Design review of a minibinder against Csm2

The target is Csm2 from Saprospirales, a small subunit of a type III CRISPR interference complex. The site is a mostly helical surface with exposed nonpolar side chains and a border of arginines and lysines. The binder is a helical miniprotein of 69 residues.

Target sequence: MPYPQDRFKPAMIQHENGLEKTTIEWASEVGKFLAQYDKKDRVKELSTSQLRRFFGQIKRLQAQGYKPEQRSELLMLGPQLAYAVGRDRKKTREGLKDGSKINYFYEEVNAAIKAVADGDPDKEKARFQNFVNLVEAIVAYHKYHGGE

Starting binder sequence: SLYERFAASAEENIDPDDDEKMFELFRIMAENTTLALSDEFSNLIFQYFDGEITEEEFVEKVLELIKNN

Predicted structure:
Amino acid sequence: MPYPQDRFKPAMIQHENGLEKTTIEWASEVGKFLAQYDKKDRVKELSTSQLRRFFGQIKRLQAQGYKPEQRSELLMLGPQLAYAVGRDRKKTREGLKDGSKINYFYEEVNAAIKAVADGDPDKEKARFQNFVNLVEAIVAYHKYHGGE
Amino acid sequence: SLYERFAASAEENIDPDDDEKMFELFRIMAENTTLALSDEFSNLIFQYFDGEITEEEFVEKVLELIKNN
Repeated sequence: MPYPQDRFKPAMIQHENGLEKTTIEWASEVGKFLAQYDKKDRVKELSTSQLRRFFGQIKRLQAQGYKPEQRSELLMLGPQLAYAVGRDRKKTREGLKDGSKINYFYEEVNAAIKAVADGDPDKEKARFQNFVNLVEAIVAYHKYHGGE
Repeated sequence: SLYERFAASAEENIDPDDDEKMFELFRIMAENTTLALSDEFSNLIFQYFDGEITEEEFVEKVLELIKNN
């Protein structure tokens, strides 16, 4: 199954009344893609444990009542995901596991993190909440489509 | 400076198999939000883990990135 043609766009998290239907549909396509083993290219699905760890960090920021003072902690999640991609590649190259789709997740989420931090600071908390909801939708559809 | 703090931390914390040590480096980089999220920094992480550059080369290239920005 090919990766969804449309990529993350900052507008997806800028709407004040939550995620639009088309954004939720996009998240469903992303979640489905991440949950499926790509036999042709020998790329395994993104694991539920990898998703849960990352989503847990986001929920912790949300529970603290996200404020601009926490922006540095949010931004650190980008390099942490890049690190996870690098470890996945290293273990695959060393023959310890098959490759996974973590790099596709990283690309969308890293762009989304940038979009939370960039823009009208008065709306940053609202963008963060939309970002949390977006990732939650991806996680939910990943689980729905049989992600493990 | 960020340059000096990263250089010092890299001598103690570069260990691709130790999450806590690597996260300390990332926390230092996050002091410059533009650099921490840059494609340039992410690509250096990938090159290092892909074996395209050595640990020494990784540190040198990150320091160069910091110096030029």

In the starting complex, binder helix 2 lies against target M76, P79, Q80 and Y83, while helix 3 meets target L75, I113 and K114. Helix 4 runs over target P79, A82, V85 and G86 and also reaches Y106. Binder aspartates pair with basic target residues around the edges. All structures here are computed, as is every judgment of whether an edit helps, harms or preserves binding; nothing is measured. Each mutant is made from and compared with the working design, meaning the best design so far.

The first mutant changes binder F to L at position 46, and predicted binding is reduced. F46, on helix 4, rests against target A82, V85 and Y106. Leucine keeps the hydrophobic character but may fit that surface less well than the ring does. The mutant cannot be placed reliably on the target, so its own contacts are unknown, and the edit is dropped.

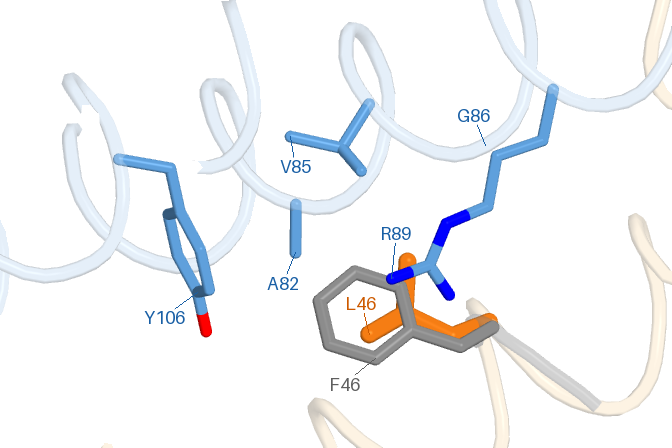
F to L at binder position 46 beside target A82, V85 and Y106, with the old side chain in gray, the new one in orange and target residues in blue. In every panel, a dashed line is a polar contact in that particular model; a bond that most other predictions lack is treated as absent in the text.

With D to A at position 17, predicted binding is essentially unchanged. Binder D17 sits in the loop before helix 2 and forms a salt bridge with target K90. Alanine cannot supply that charge, which suggests the bridge contributes little in the starting design, although the mutant's placement is uncertain. The working design keeps D17.

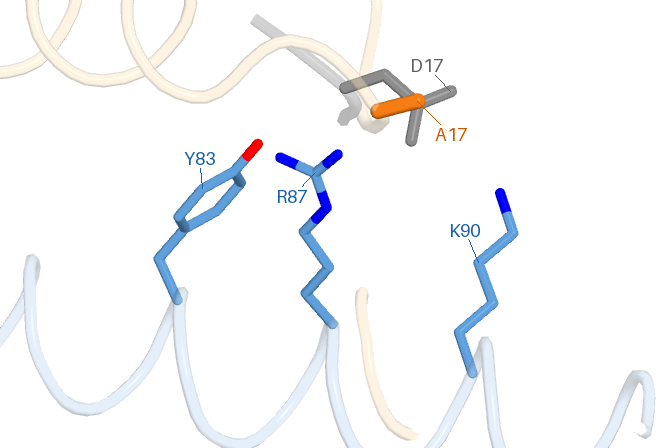
D to A at binder position 17, with target Y83, R87 and K90.

Changing F to I at position 46 makes the modelled interaction stronger. Isoleucine keeps the contacts with target A82, V85 and Y106 and also reaches R89. Elsewhere, binder I45 gains contact with target Y83, while binder D19 loses a backbone hydrogen bond to that tyrosine, binder M22 moves off it, and binder L37 leaves target I113. Isoleucine has the same composition as leucine but branches nearer the backbone, so shape probably accounts for their different outcomes. I46 enters the working design.

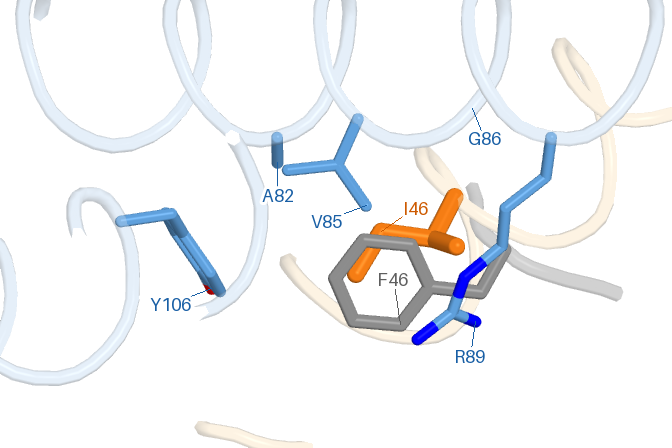
F to I at binder position 46, with target A82, V85, R89 and Y106.

The next mutant combines F to N at position 49 with D to W at position 50, and the modelled interface deteriorates sharply. On helix 4, binder F49 lies against target Y83, G86 and R87. Binder D50 sits against target G86 and makes hydrogen bonds involving backbone atoms with G86 and R93. Asparagine removes nonpolar surface, and tryptophan adds bulk where the two backbones come close. Either could be responsible, and there is no dependable model of the complex to consult. Neither edit is kept.

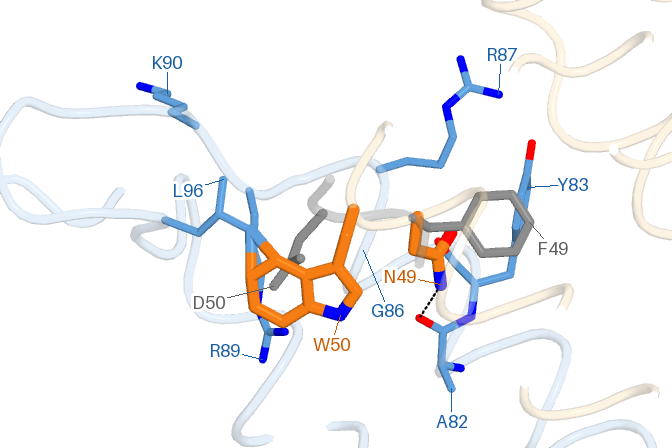
F to N at binder position 49 and D to W at position 50, with target Y83, G86, R87, R89 and K90.

A to Y at position 36 is predicted to diminish binding. Binder A36, on helix 3, only grazes target P79. A tyrosine ring may be too large or too rigid for the space between the proteins here, though the mutant's arrangement is too uncertain to show a clash. The edit is set aside.

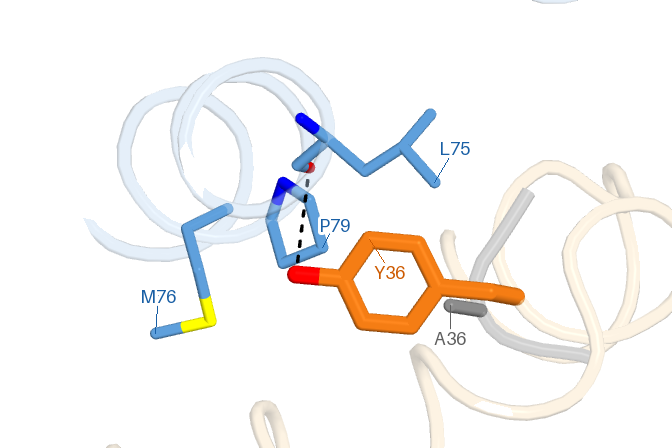
A to Y at binder position 36, with target L75, M76 and P79.

After S to V at position 42, the modelled interaction gets much weaker. Binder S42, on helix 4, forms a hydrogen bond with target Y106. Valine has no hydroxyl to make that bond and takes up more room. No reliable bound structure emerges, so the lost bond and crowding are both plausible causes. S42 stays.

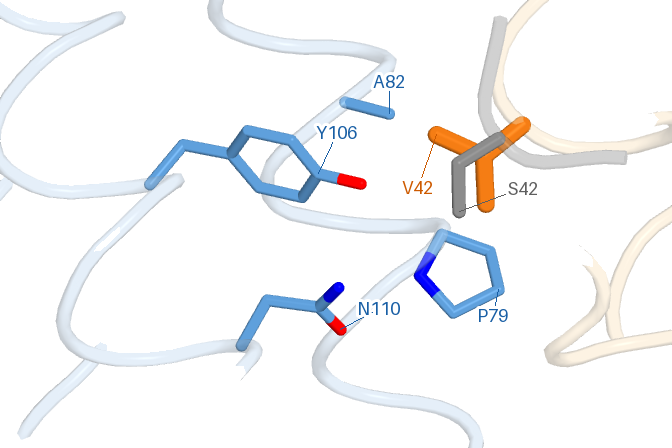
S to V at binder position 42, with target P79, A82, Y106 and N110.

Another mutant pairs R to K at position 27 with A to I at position 36, and predicted binding is improved. On helix 2, binder K27 leans on target M76 as the arginine does. Binder I36 lies against target L75, M76 and P79, where alanine only brushes P79. Better filling of this hydrophobic patch is a reasonable explanation, but neither edit is tested alone, so the gain belongs to the pair. Both are carried forward alongside I46.

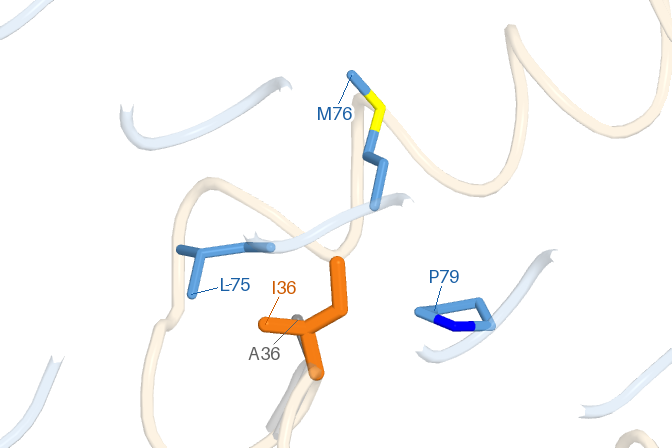
A to I at binder position 36, with target L75, M76 and P79.

I to L at position 46 greatly reduces predicted binding. In the working design, binder I46 contacts target A82, V85 and R89, whereas the leucine mutant has no well-defined position on the target. Leucine has now lost to both phenylalanine and isoleucine here, which supports the inference that hydrophobicity is not enough and the side chain must also match the surface.

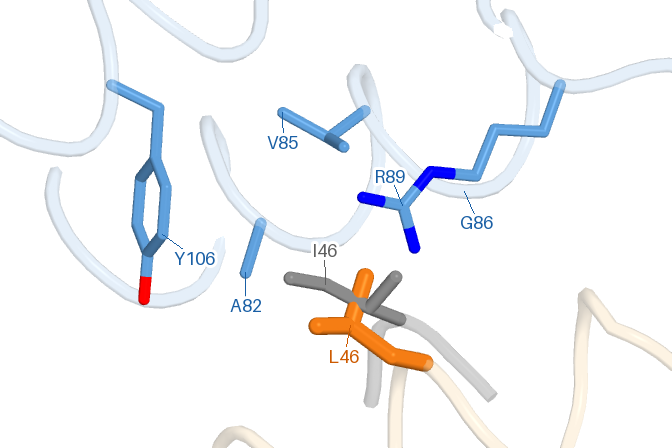
I to L at binder position 46, with target A82, V85, R89 and Y106.

With I to L at position 36, the modelled interface deteriorates markedly. Binder I36 spans target L75, M76 and P79. Moving the branch one carbon outward may spoil that fit, although the leucine's contacts cannot be established. The result shows that this position is sensitive to the choice of side chain, without settling how much K27 contributes to the earlier gain. I36 is retained.

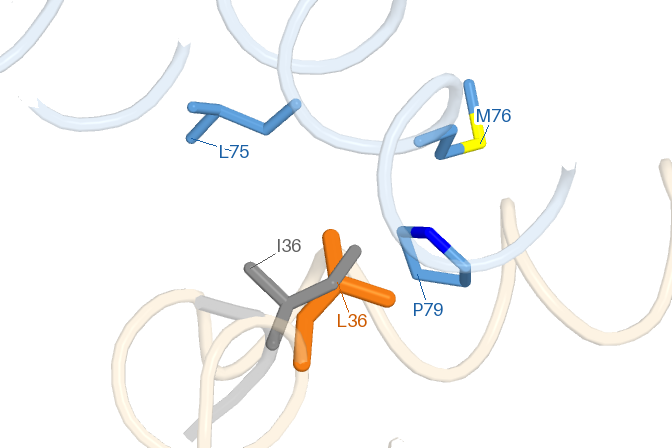
I to L at binder position 36, with target L75, M76 and P79.

Together, F to L at position 26 and F to M at position 41 are predicted to diminish binding severely. Binder F26, on helix 2, covers target M76, P79, Q80 and Y83, and binder F41 meets P79 from helix 4. Aromatic rings offer broad, rigid faces that suit proline and tyrosine, and the aliphatic replacements may not reproduce that packing. The mutant gives no trustworthy complex, and the loss cannot be divided between the edits. Both phenylalanines remain.

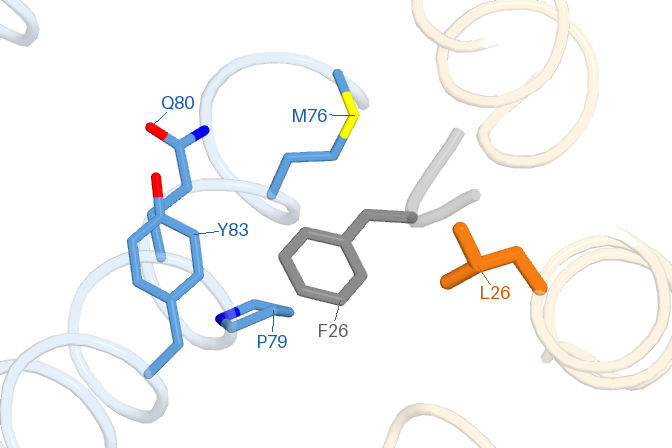
F to L at binder position 26, with the mutant laid onto the earlier design's pose beside target M76, P79, Q80 and Y83.

Changing F to Q at position 49 makes the modelled interaction far weaker. Binder F49 covers target Y83, G86 and R87, a stretch where glycine leaves the helix backbone exposed. Glutamine would put a polar amide there, which is costly to bury without a hydrogen-bond partner. That explanation is tentative because the mutant's binding mode is unresolved. The edit is not adopted.

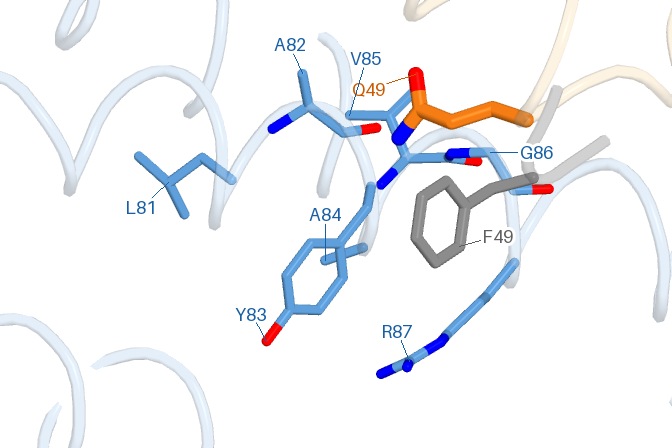
F to Q at binder position 49, with the mutant laid onto the earlier design's pose beside target Y83, G86 and R87.

For I to V at position 46, predicted binding is sharply reduced. Valine touches target A82, V85 and R89, just as isoleucine does. Elsewhere, target R87 trades its salt bridge with binder D19 for one with binder D17. These contacts do not readily explain so large a loss, though valine is one carbon smaller and may fill the space less completely. The working design keeps I46.

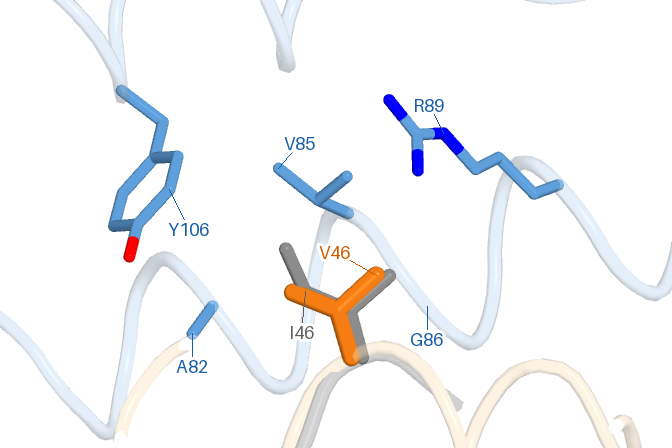
I to V at binder position 46, with target A82, V85, R89 and Y106.

L to F at position 37 causes a large deterioration of the modelled interface. Binder L37, on helix 3, nestles against target L75 and K114 and also has a backbone hydrogen bond with K114. A phenyl ring could be too broad for this spot and displace the backbone, but the mutant cannot be positioned well enough to tell. L37 stays.

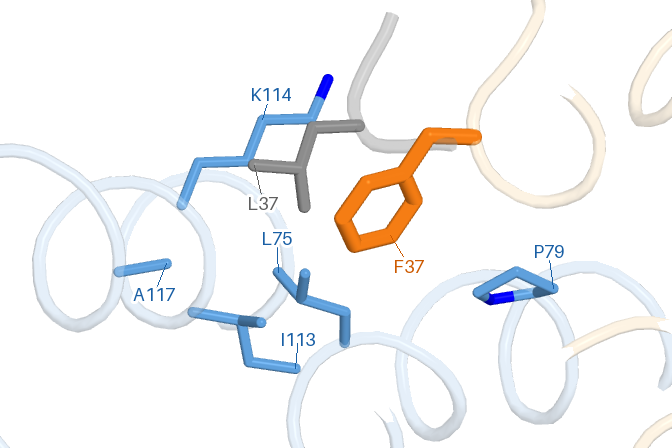
L to F at binder position 37, with target L75, I113, K114 and A117.

When L to Y at position 37 is combined with F to I at position 49, predicted binding is greatly reduced. The edits alter the packing against target L75 and K114 and against target Y83, G86 and R87, respectively, and no credible bound arrangement results. Given the outcome with phenylalanine at position 37, tyrosine could account for the loss, so this mutant says little about isoleucine at position 49 alone. Both edits are dropped.

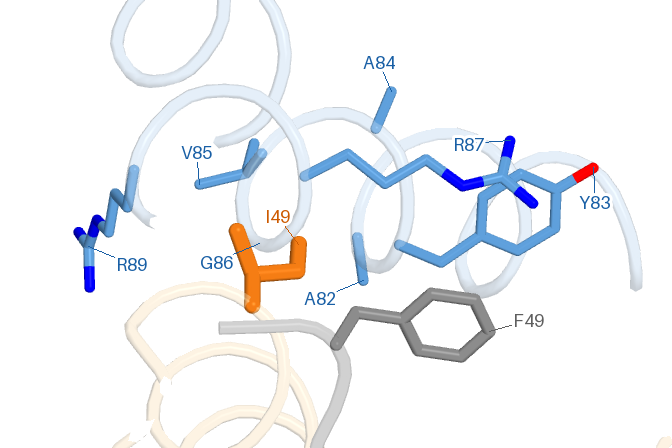
F to I at binder position 49, with the mutant laid onto the earlier design's pose beside target Y83, G86, R87 and R89.

F to V at position 49 is predicted to boost binding substantially. Despite its smaller size, valine preserves the contacts with target Y83, G86 and R87, and binder P16 gains a backbone hydrogen bond to Y83. A compact nonpolar side chain may sit more comfortably over the target glycine and let the nearby binder loop settle against the tyrosine. This reading also fits the losses in the mutants carrying polar glutamine or asparagine here. V49 joins the working design.

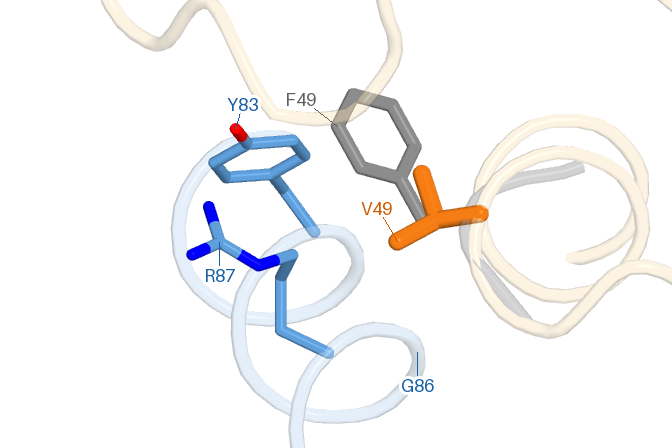
F to V at binder position 49, with target Y83, G86 and R87.

With D to V at position 18, the modelled interaction gets much weaker. Binder D18 lies in the loop before helix 2 and makes only glancing contact with target Y83, and the mutant's placement is unreliable. Direct contacts therefore do not explain the result. Aspartate often stabilizes turns and the starts of helices, so the edit may disturb the loop's shape. D18 is kept.

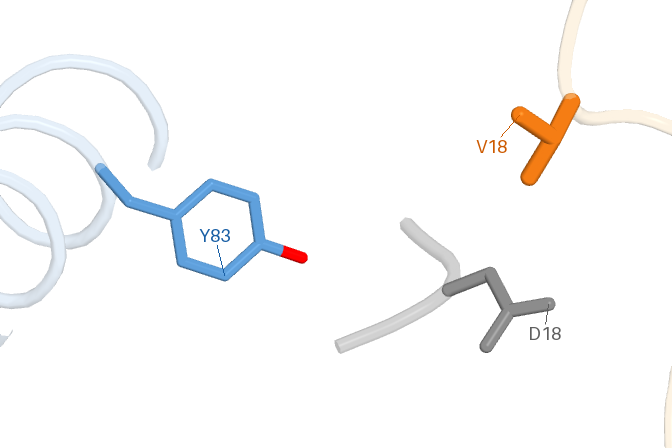
D to V at binder position 18, with the mutant laid onto the earlier design's pose beside target Y83.

D to P at position 17 reduces predicted binding by a wide margin. In the current working design, binder D17 forms a salt bridge with target R87. Proline loses that bridge and only skims target Y83. Binder P16 also loses its hydrogen bond to Y83, and binder F26 shifts from target Q80 and Y83 to M76. The missing charge and proline's constrained backbone may both contribute to this wider rearrangement. The edit is discarded.

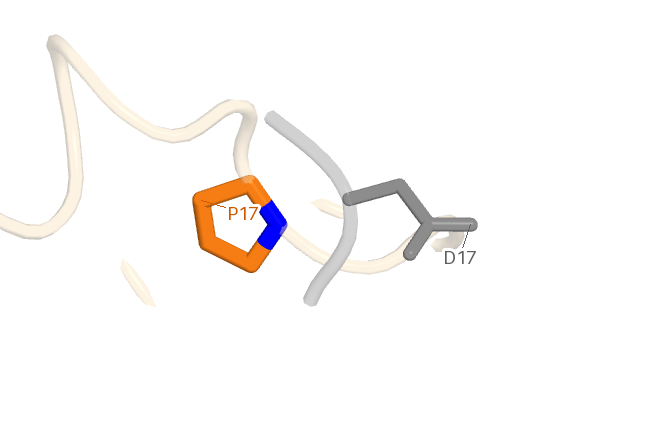
D to P at binder position 17, with the old binder laid onto the new pose.

Following D to V at position 17, the modelled interface deteriorates severely. Valine gives up the salt bridge to target R87 and finds no lasting contact of its own. Alanine is tolerated here in the starting design, but there D17 pairs with target K90. The aspartate may matter more once its partner is R87, or proline and valine may suit the loop less well than alanine does. D17 remains.

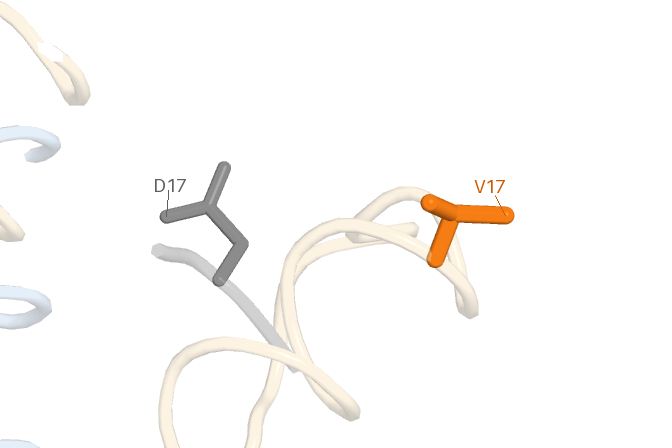
D to V at binder position 17, with the old binder laid onto the new pose.

The best design overall carries R to K at position 27, A to I at position 36, F to I at position 46 and F to V at position 49. Its predicted binding is greatly improved over the start, and its interface is modelled with confidence.

Final binder sequence: SLYERFAASAEENIDPDDDEKMFELFKIMAENTTLILSDEFSNLIIQYVDGEITEEEFVEKVLELIKNN

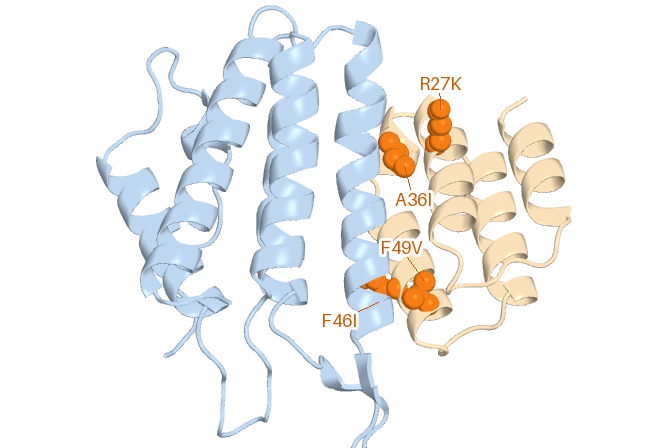
The whole final complex, with the target in pale blue, the binder in pale orange and the side chains that differ from the start as orange spheres.

Against this target, the predictions favor closely fitted nonpolar side chains along the helix from target L75 to G86. Binder M22, F23, F26 and I45 gather around target Y83, with F26, F41 and I45 covering P79. Target L75 is best served by isoleucine at binder position 36 and leucine at 37. Among the residues tried, isoleucine at binder position 46 best suits target A82, V85 and R89, and compact valine at 49 best suits the surface around G86. Around this core, the favored design keeps hydrogen bonds from binder S42 to target Y106 and from binder P16 and D19 to target Y83. It also keeps salt bridges from binder D17 and D19 to target R87 and from binder D39 to target K114.

The predictions argue against aromatic rings at binder positions 36 and 37, leucine at 36 or 46, valine at 42 or 46, and a polar amide at 49. They also disfavor replacing the rings at 26 and 41 together, and putting proline or valine at 17 or valine at 18 in the acidic loop. Isoleucine, leucine and valine are not interchangeable on this surface, where one carbon or a shifted branch can greatly change predicted binding.